# Editing a minibinder against a fatty acid-binding protein

The target was a fatty acid-binding protein from Gamasina.

Target sequence: MSQFIGSWKLTESEKFDDLLSEMGVGFVLRKFAQTATPTVNISQDGDKWKLETVTSLKTSVIEFKMGEEFVEKRLDGNDVRSIMTLEGDKMIQKQFPNEAKKLKEVLITRWVDGSTLHVLAECNKVSSTRKYAKQ

Starting binder sequence: SLLEDLRKFVQPVAEDMKNKKFARELIEVLDDKEAKNARDLSDKLLVFLRKKAQDPDAKENAEELIDFIEDVIERYENQ

Predicted structure:
């Protein structure tokens, strides 16, 4: 069973507004993101992974296989092509840029340390760190 | 409840808007005690916001709020 499997509740967030601004996410959605305390549920069935993000108003789900491109919907409703890989003890998510829509590349690195899920998100020269406690 | 969650999420948006007239009017709609449930509040918000989307100074924020609220309603009604 992967260390990522479980239910994870947001406990710490740093520079997430700056990251979302660099990604081009609008003011309204950035304020919603600042007030949300999501739970992230990660599960696996064979080689198929599921990452579900739950808030009181919205739930999003991505389903993927490691190393295979998939399409996901960003917070702002933009579709982005993504790929998820496991590299050592880290889960690496790359959201590809789309110049026609002015969408920048985003790199998200996740790792588990004890009962804490760490999430580092990077866009251009802006980074954000979030921590989730295992439930 | 969904009604209280809607108010909780829209309130900080209104408080931090640069357009303070729009913000005050939005807060007045959020505080409408005659709204009976989340759908009723959402309908009132959408009527107000669609009018604000015609004002160039409010348009961007109004349109983004409309999109958010419509998405919330759609997902709630599909559960």
């Amino acid at each position: 069973m992967s260390q990522f499997i479980g239910s994870w509740k947001l406990t710490e967030s740093e520079k997430f507004d700056d990251l979302l601004s660099e990604m081009g996410v609008g003011f309204v959605l950035r304020k919603f993101a600042q007030t949300a305390t999501p739970t992230v549920n990660i599960s696996q069935d064979g080689d198929k992974w599921k990452l579900e993000t739950v808030t009181s108003l919205k739930t999003s789900v991505i389903e993927f296989k490691m190393g295979e491109e998939f399409v996901e919907k960003r917070l702002d409703g933009n579709d982005v092509r993504s790929i998820m890989t496991l590299e050592g003890d880290k889960m690496i998510q790359k959201q590809f840029p789309n110049e026609a829509k002015k969408l920048k590349e985003v790199l998200i690195t996740r790792w588990v340390d004890g009962s804490t899920l760490h999430v580092l998100a990077e866009c251009n020269k802006v980074s954000s760190t979030r921590k989730y406690a295992k439930q | 409840s969904l009604l209280e969650d809607l108010r909780k999420f829209v309130q900080p948006v209104a408080e931090d808007m640069k357009n303070k007239k729009f913000a005050r009017e939005l807060i007045e709609v959020l505080d409408d005690k005659e709204a009976k449930n989340a759908r009723d509040l959402s309908d009132k918000l959408l009527v107000f916001l669609r009018k604000k989307a015609q004002d160039p100074d409010a348009k961007e924020n109004a349109e983004e709020l409309i999109d958010f609220i419509e998405d919330v309603i759609e997902r709630y009604e599909n559960q």

Nothing was measured in a laboratory: every structure and every outcome below was a computed prediction.

## Glu64Asn/Phe68Tyr

In the binder's fourth helix, Glu64 hydrogen-bonded to the backbone of target Val28 and Leu29, while Phe68 lay against target Phe32, Leu57 and Lys58. Once Glu64Asn/Phe68Tyr was introduced, the predicted interaction weakened sharply, leaving the starting design as the current lead.

The variant could not be placed reliably. Asparagine may have been too short, or tyrosine's hydroxyl unwelcome among nonpolar groups.

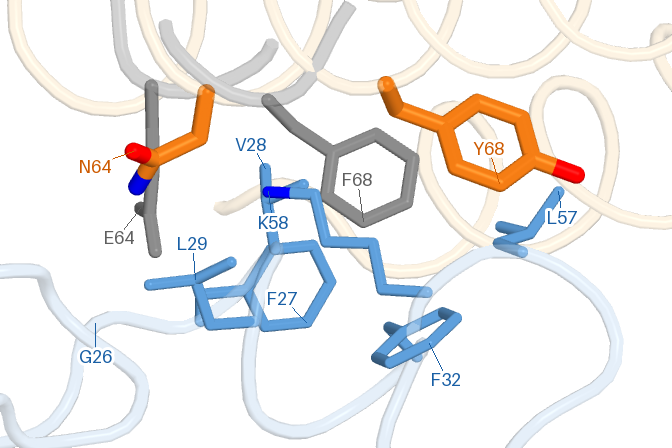
Glu64Asn/Phe68Tyr near target Val28, Leu29, Phe32 and Leu57, with old side chains gray, new ones orange and target residues blue. Here and below, any dashes link polar atoms that lie close in one sampled model; the text counts only contacts that most of the models share.

## Asp16Asn/Phe68Leu

Asp16, in the binder's first helix, touched target Phe27 and formed a salt bridge with target Lys31. It was edited together with Phe68. The modelled grip of the Asp16Asn/Phe68Leu variant loosened greatly, and both edits were dropped.

No dependable complex emerged, though leucine plausibly could not fill the space of the aromatic ring.

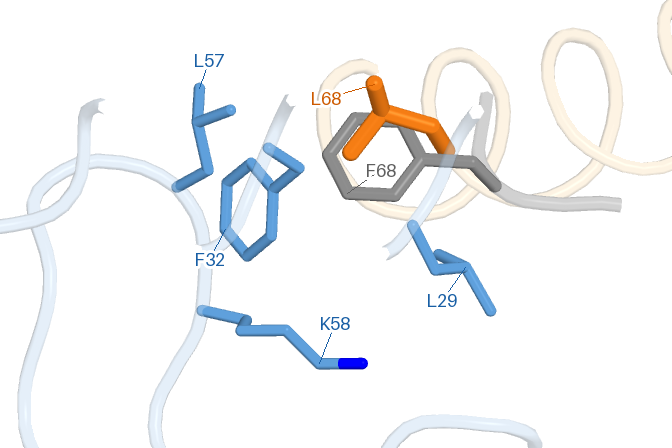
Phe68Leu beside target Leu29, Phe32, Leu57 and Lys58.

## Leu2Phe/Asp5Asn

Near the binder's N-terminus, Leu2 only grazed target Leu57, and Asp5 rested on target Ser56 and Leu57. The predicted interaction made by the Leu2Phe/Asp5Asn variant gained strength, and it became the current lead.

Phe2 now packed against target Leu57, Asn5 hydrogen-bonded to the backbone of target Ser56, and Phe68 reached target Val28. Better coverage of the target loop probably helped, although neither edit was tested alone.

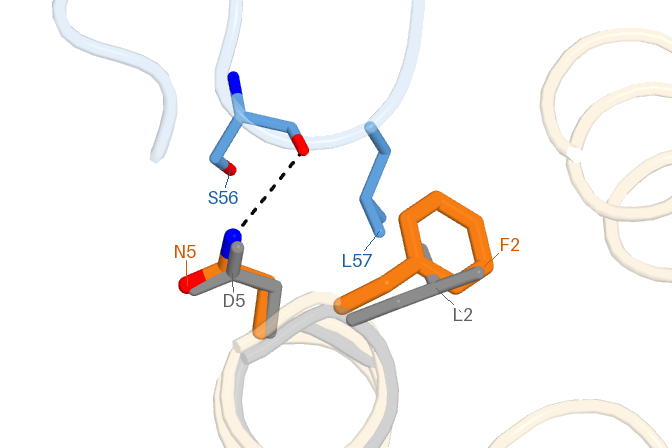
Leu2Phe/Asp5Asn beside target Ser56 and Leu57.

## Asp16Tyr/Glu64Gln

These edits removed two binder charges: Asp16, paired with target Lys31, and Glu64, now bonded to the backbone of target Phe27 and Val28. The Asp16Tyr/Glu64Gln variant showed greatly reduced predicted binding and was discarded.

Tyr16 kept the packing without the salt bridge, and Gln64 kept its hydrogen bonds. These modest changes did not fully explain the drop; tyrosine's bulk or weaker bonds from a neutral glutamine may have contributed.

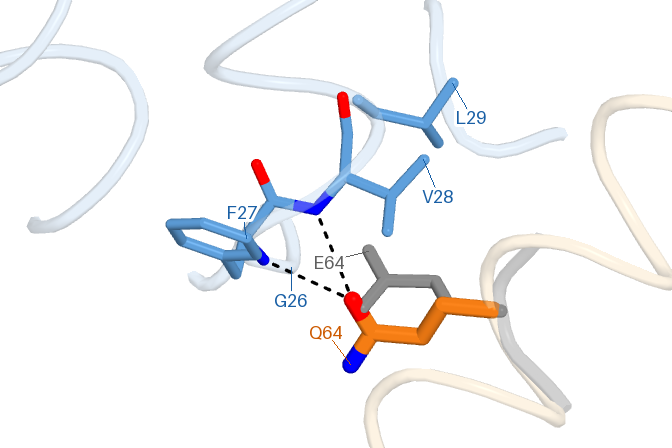
Glu64Gln beside target Gly26, Phe27, Val28 and Leu29.

## Leu6Gln/Asp16Asn

In the binder's first helix, Leu6 brushed target Leu57, while Asp16 paired with target Lys31. Carrying Leu6Gln/Asp16Asn, the binder formed a predicted interaction that roughly matched that of the current lead, which was retained.

Gln6 made no lasting contact, and Asn16 kept its packing but lost the salt bridge. Binder Ser1 and Phe2 gained backbone hydrogen bonds with target Ser56 and Leu57, while Asn5 lost its packing. The bridge therefore seemed dispensable, unless the new bonds compensated.

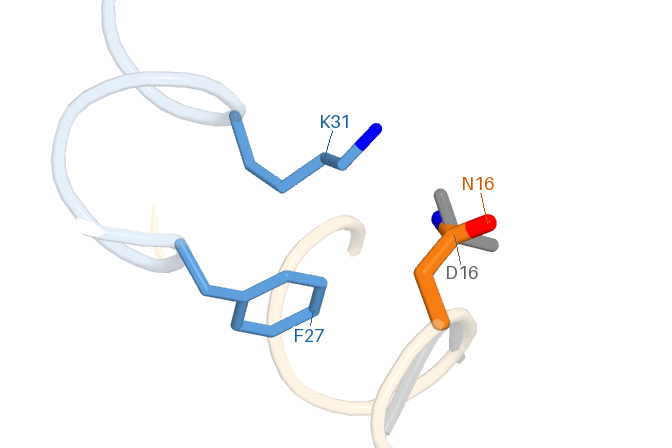
Asp16Asn beside target Phe27 and Lys31.

## Pro56Glu/Asn61Asp

Early in the binder's fourth helix, Pro56 had no stable target contact, and Asn61 skimmed target Phe27 and Val28. Pro56Glu/Asn61Asp pushed predicted binding downward and was not kept.

Neither new residue gained a partner. Elsewhere, Val13 picked up target Val28 as Phe68 lost it, and Glu64 engaged target Leu29. These shifts offered no clear explanation.

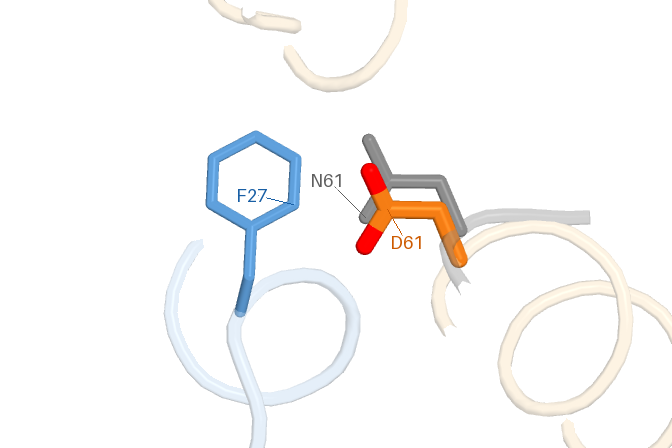
Asn61Asp beside target Phe27.

## Glu64Asp/Arg75Ile

Binder Glu64 bonded to the backbone of target Phe27 and Val28. Farther along the helix, Arg75 lay against the similarly charged target Lys58 and bonded to the backbone of target Thr59. Once Glu64Asp/Arg75Ile was introduced, the modelled interaction weakened, so the current lead stood.

Both positions kept some packing but lost their hydrogen bonds. Aspartate, one carbon shorter than glutamate, probably could not reach, and isoleucine's side chain cannot form such bonds.

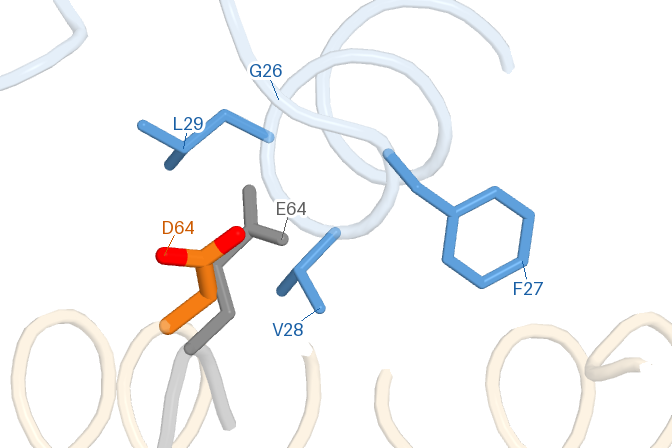
Glu64Asp beside target Gly26, Phe27, Val28 and Leu29.

## Phe9Leu/Arg75Lys

Phe9, in the binder's first helix, spanned target Val28, Phe32 and Leu57, while Arg75 met target Lys58 and Thr59. The predicted grip of the Phe9Leu/Arg75Lys variant loosened severely, and it was set aside.

Leu9 no longer reached target Val28. Lys75 lost the packing and hydrogen bond but remained near target Lys58. The pair likely gave up useful contacts while preserving charge repulsion.

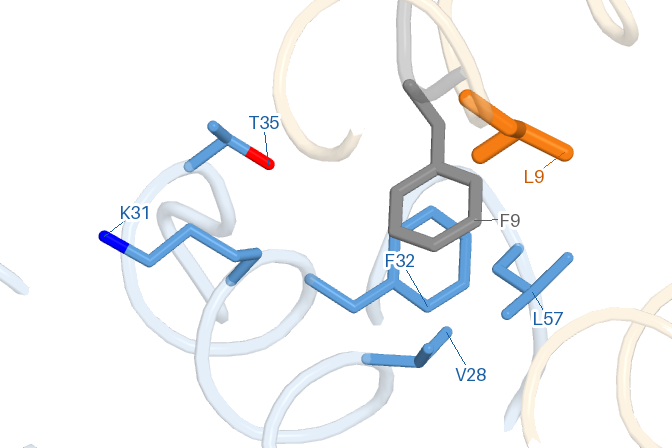
Phe9Leu among target Val28, Phe32 and Leu57.

## Asn5Glu/Phe68Leu

Binder Asn5 bonded to the backbone of target Ser56, and Phe68 nestled among target Val28, Leu29, Phe32 and Leu57. The computed interaction made by the Asn5Glu/Phe68Leu variant lost much strength against the current lead, which stayed in place.

Glu5 lost the hydrogen bond, Leu68 retained only target Phe32, and Phe2 came away from target Leu57. Leucine appeared too small for this broad patch, though the glutamate may have shared responsibility.

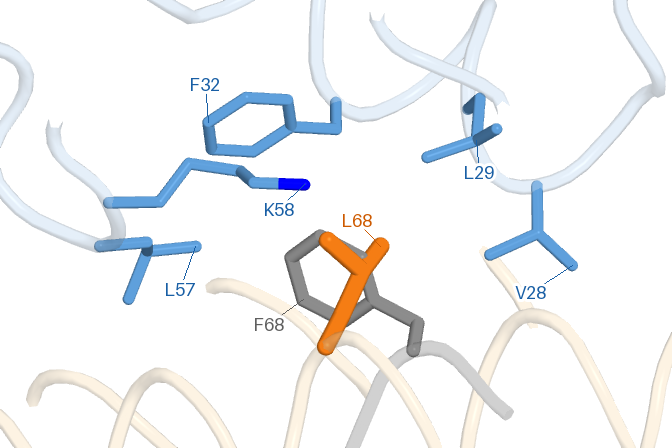
Phe68Leu among target Val28, Leu29, Phe32 and Leu57.

## Leu65Ala/Phe68Leu

Binder Leu65 rested on target Val28, one helical turn from Phe68 and its nonpolar partners. The Leu65Ala/Phe68Leu variant showed far lower predicted binding and was dropped.

Its position on the target was uncertain. Shrinking two neighbouring side chains presumably removed too much of the surface that covered the target helix.

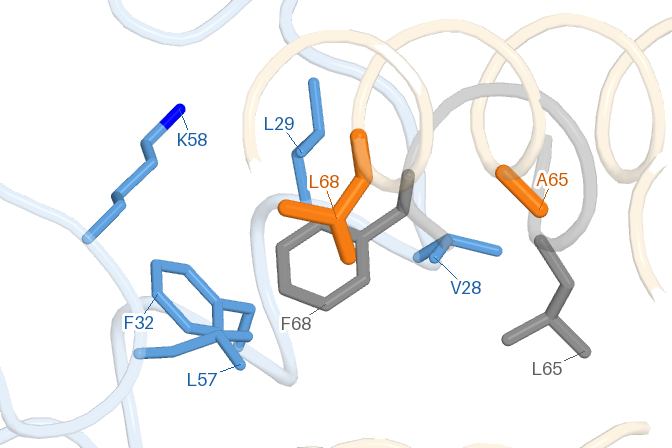
Leu65Ala/Phe68Leu near target Val28, Leu29, Phe32 and Leu57.

## Asn5Tyr/Leu65Met

Binder Asn5 sat against target Ser56 and Leu57, and Leu65 against target Val28. Carrying Asn5Tyr/Leu65Met, the binder formed a predicted interaction far weaker than that of the current lead, and neither edit was kept.

No trustworthy arrangement was available to inspect. Tyrosine may have crowded the target loop, or flexible methionine may have fitted less snugly than leucine.

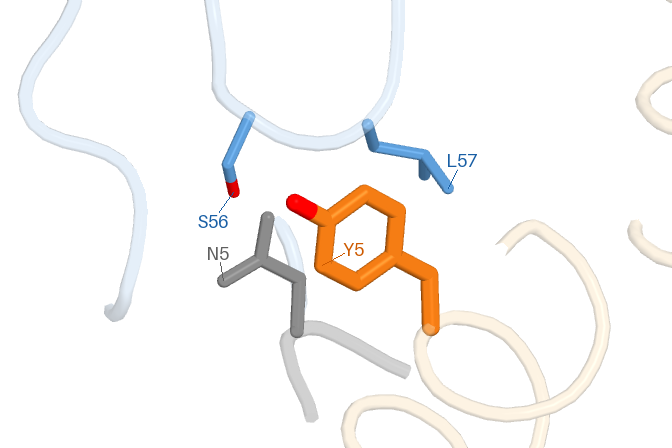
Asn5Tyr beside target Ser56 and Leu57.

## Phe9Met/Val72Gly

Binder Phe9 covered target Val28, Phe32 and Leu57, while Val72, in the fourth helix, touched target Leu57 and Lys58. Phe9Met/Val72Gly pushed predicted binding steeply downward and was discarded.

Met9 lost target Val28, Gly72 made no persistent contact, and Asn5 lost its packing. New contacts from binder Val13 apparently could not compensate. Glycine may also have destabilized the helix.

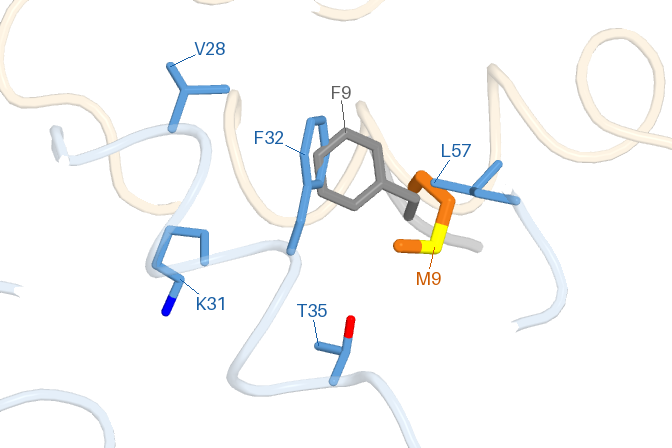
Phe9Met among target Val28, Phe32 and Leu57.

## Leu6Lys/Asn61Tyr

Both binder positions were peripheral, with Leu6 just reaching target Leu57 and Asn61 grazing target Phe27 and Val28. Once Leu6Lys/Asn61Tyr was introduced, the predicted interaction weakened drastically, and the current lead remained.

The complex was too uncertain for contacts to explain this. Lysine might have disturbed the binder's own packing, or tyrosine might have lacked room.

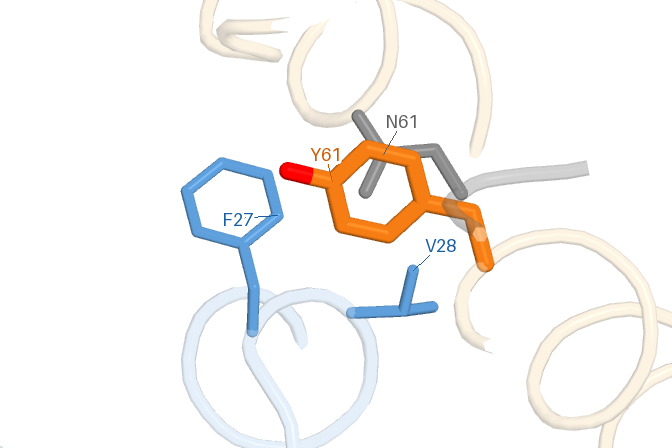
Asn61Tyr beside target Phe27 and Val28.

## Asp55Glu/Arg75Gln

Asp55 lay in a binder loop without a regular target partner. Arg75 bonded to target Thr59 but held its positive charge near target Lys58. The modelled grip of the Asp55Glu/Arg75Gln variant tightened, making it the current lead.

Gln75 kept the backbone hydrogen bond and packed against target Lys58 and Thr59, although Phe68 lost target Val28. Removing repulsion while preserving the bond was the likeliest benefit. Glu55 stayed off the interface, but its contribution was not isolated.

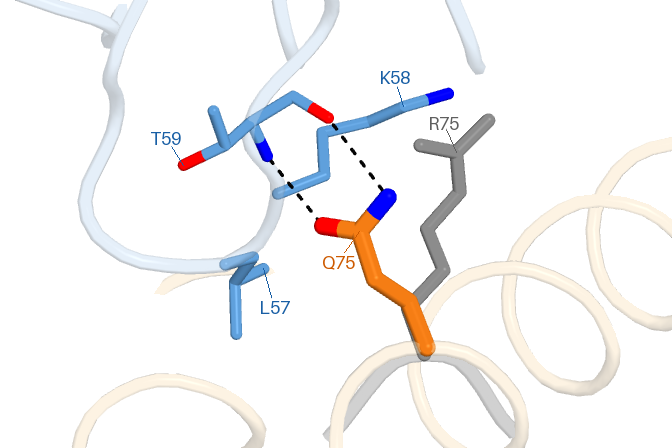
Arg75Gln beside target Leu57, Lys58 and Thr59.

## Phe2Tyr/Asp71Gln

Binder Phe2 leaned on target Leu57, and Asp71, in the fourth helix, formed a salt bridge with target Lys58. The predicted interaction made by the Phe2Tyr/Asp71Gln variant lost strength against the current lead, so the edits were dropped.

Tyr2 preserved the packing, Gln71 offered only a neutral hydrogen bond, and Phe9 lost target Val28. Giving up the charge pair was a plausible cause.

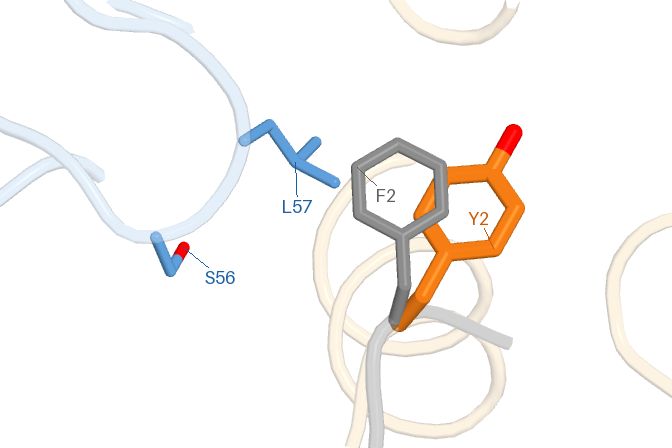
Phe2Tyr beside target Ser56 and Leu57.

## Leu6Tyr/Glu64Leu

Binder Leu6 lightly touched target Leu57, while Glu64 bonded to the backbone of target Phe27 and Val28. The Leu6Tyr/Glu64Leu variant showed sharply reduced predicted binding and was not carried forward.

No reliable binding geometry was found. Leucine's side chain cannot accept hydrogen bonds, which probably mattered, and tyrosine may have added crowding.

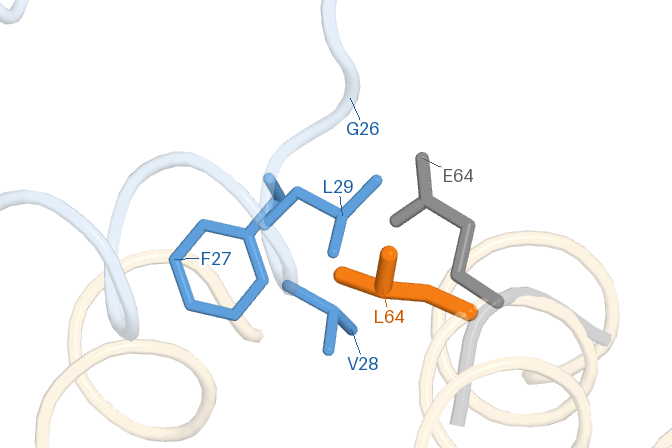
Glu64Leu near target Gly26, Phe27, Val28 and Leu29, with the variant overlaid on the earlier design's pose.

## Pro12Thr/Ile73Met

Pro12, in the binder's first helix, scarcely met target Lys31, and Ile73, in the fourth, had no consistent target contact. Carrying Pro12Thr/Ile73Met, the binder formed a predicted interaction stronger than that of the current lead and replaced it.

Thr12 and Phe9 now packed against target Lys31, and Val13 against target Val28. Replacing proline, which interrupts helical hydrogen bonding, may have let the helix settle closer. Met73 did not engage the target but could have acted indirectly.

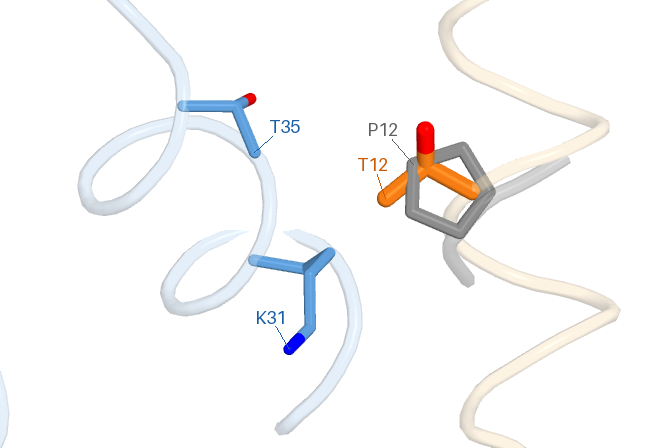
Pro12Thr beside target Lys31 and Thr35.

## The final design

The best design combined Leu2Phe/Asp5Asn, Asp55Glu/Arg75Gln and Pro12Thr/Ile73Met. It was predicted to bind far better than the starting design, with a confidently modelled interface.

Final binder sequence: SFLENLRKFVQTVAEDMKNKKFARELIEVLDDKEAKNARDLSDKLLVFLRKKAQEPDAKENAEELIDFIEDVMEQYENQ

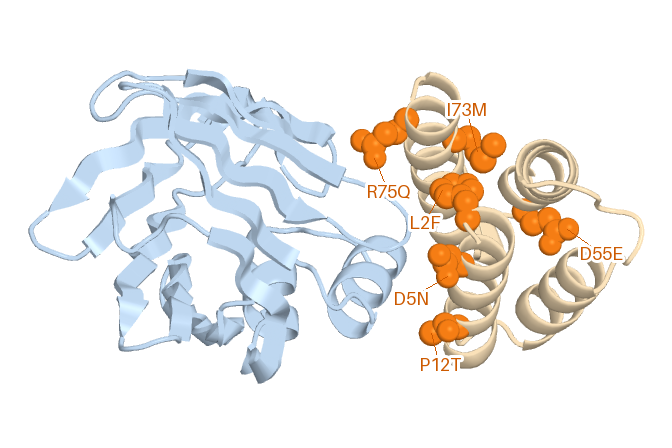
The whole final complex, with the target pale blue, the binder pale orange and side chains that differ from the start as orange spheres.

## What this target wants from a binder

The predictions favored phenylalanines at binder positions 9 and 68, covering the nonpolar patch of target Val28, Leu29, Phe32 and Leu57. Binder Phe2, Val13, Leu65 and Val72 extended that packing, and Thr12 rested against target Lys31.

Around this centre, they favored polar side chains able to reach the target backbone: Glu64 at target Phe27 to Leu29, and neutral Gln75 at target Thr59. Asn5 suited the target's Ser56 loop, although its hydrogen bond was absent from the final model. Asp71 complemented target Lys58, whereas the salt bridge from Asp16 to target Lys31 seemed less essential.

The predictions argued against smaller side chains at binder positions 9, 65, 68 and 72, shortening or neutralizing Glu64, glutamate or tyrosine at position 5, and positive charge beside target Lys58. Because every variant carried two edits, each of these single-position preferences remained an inference.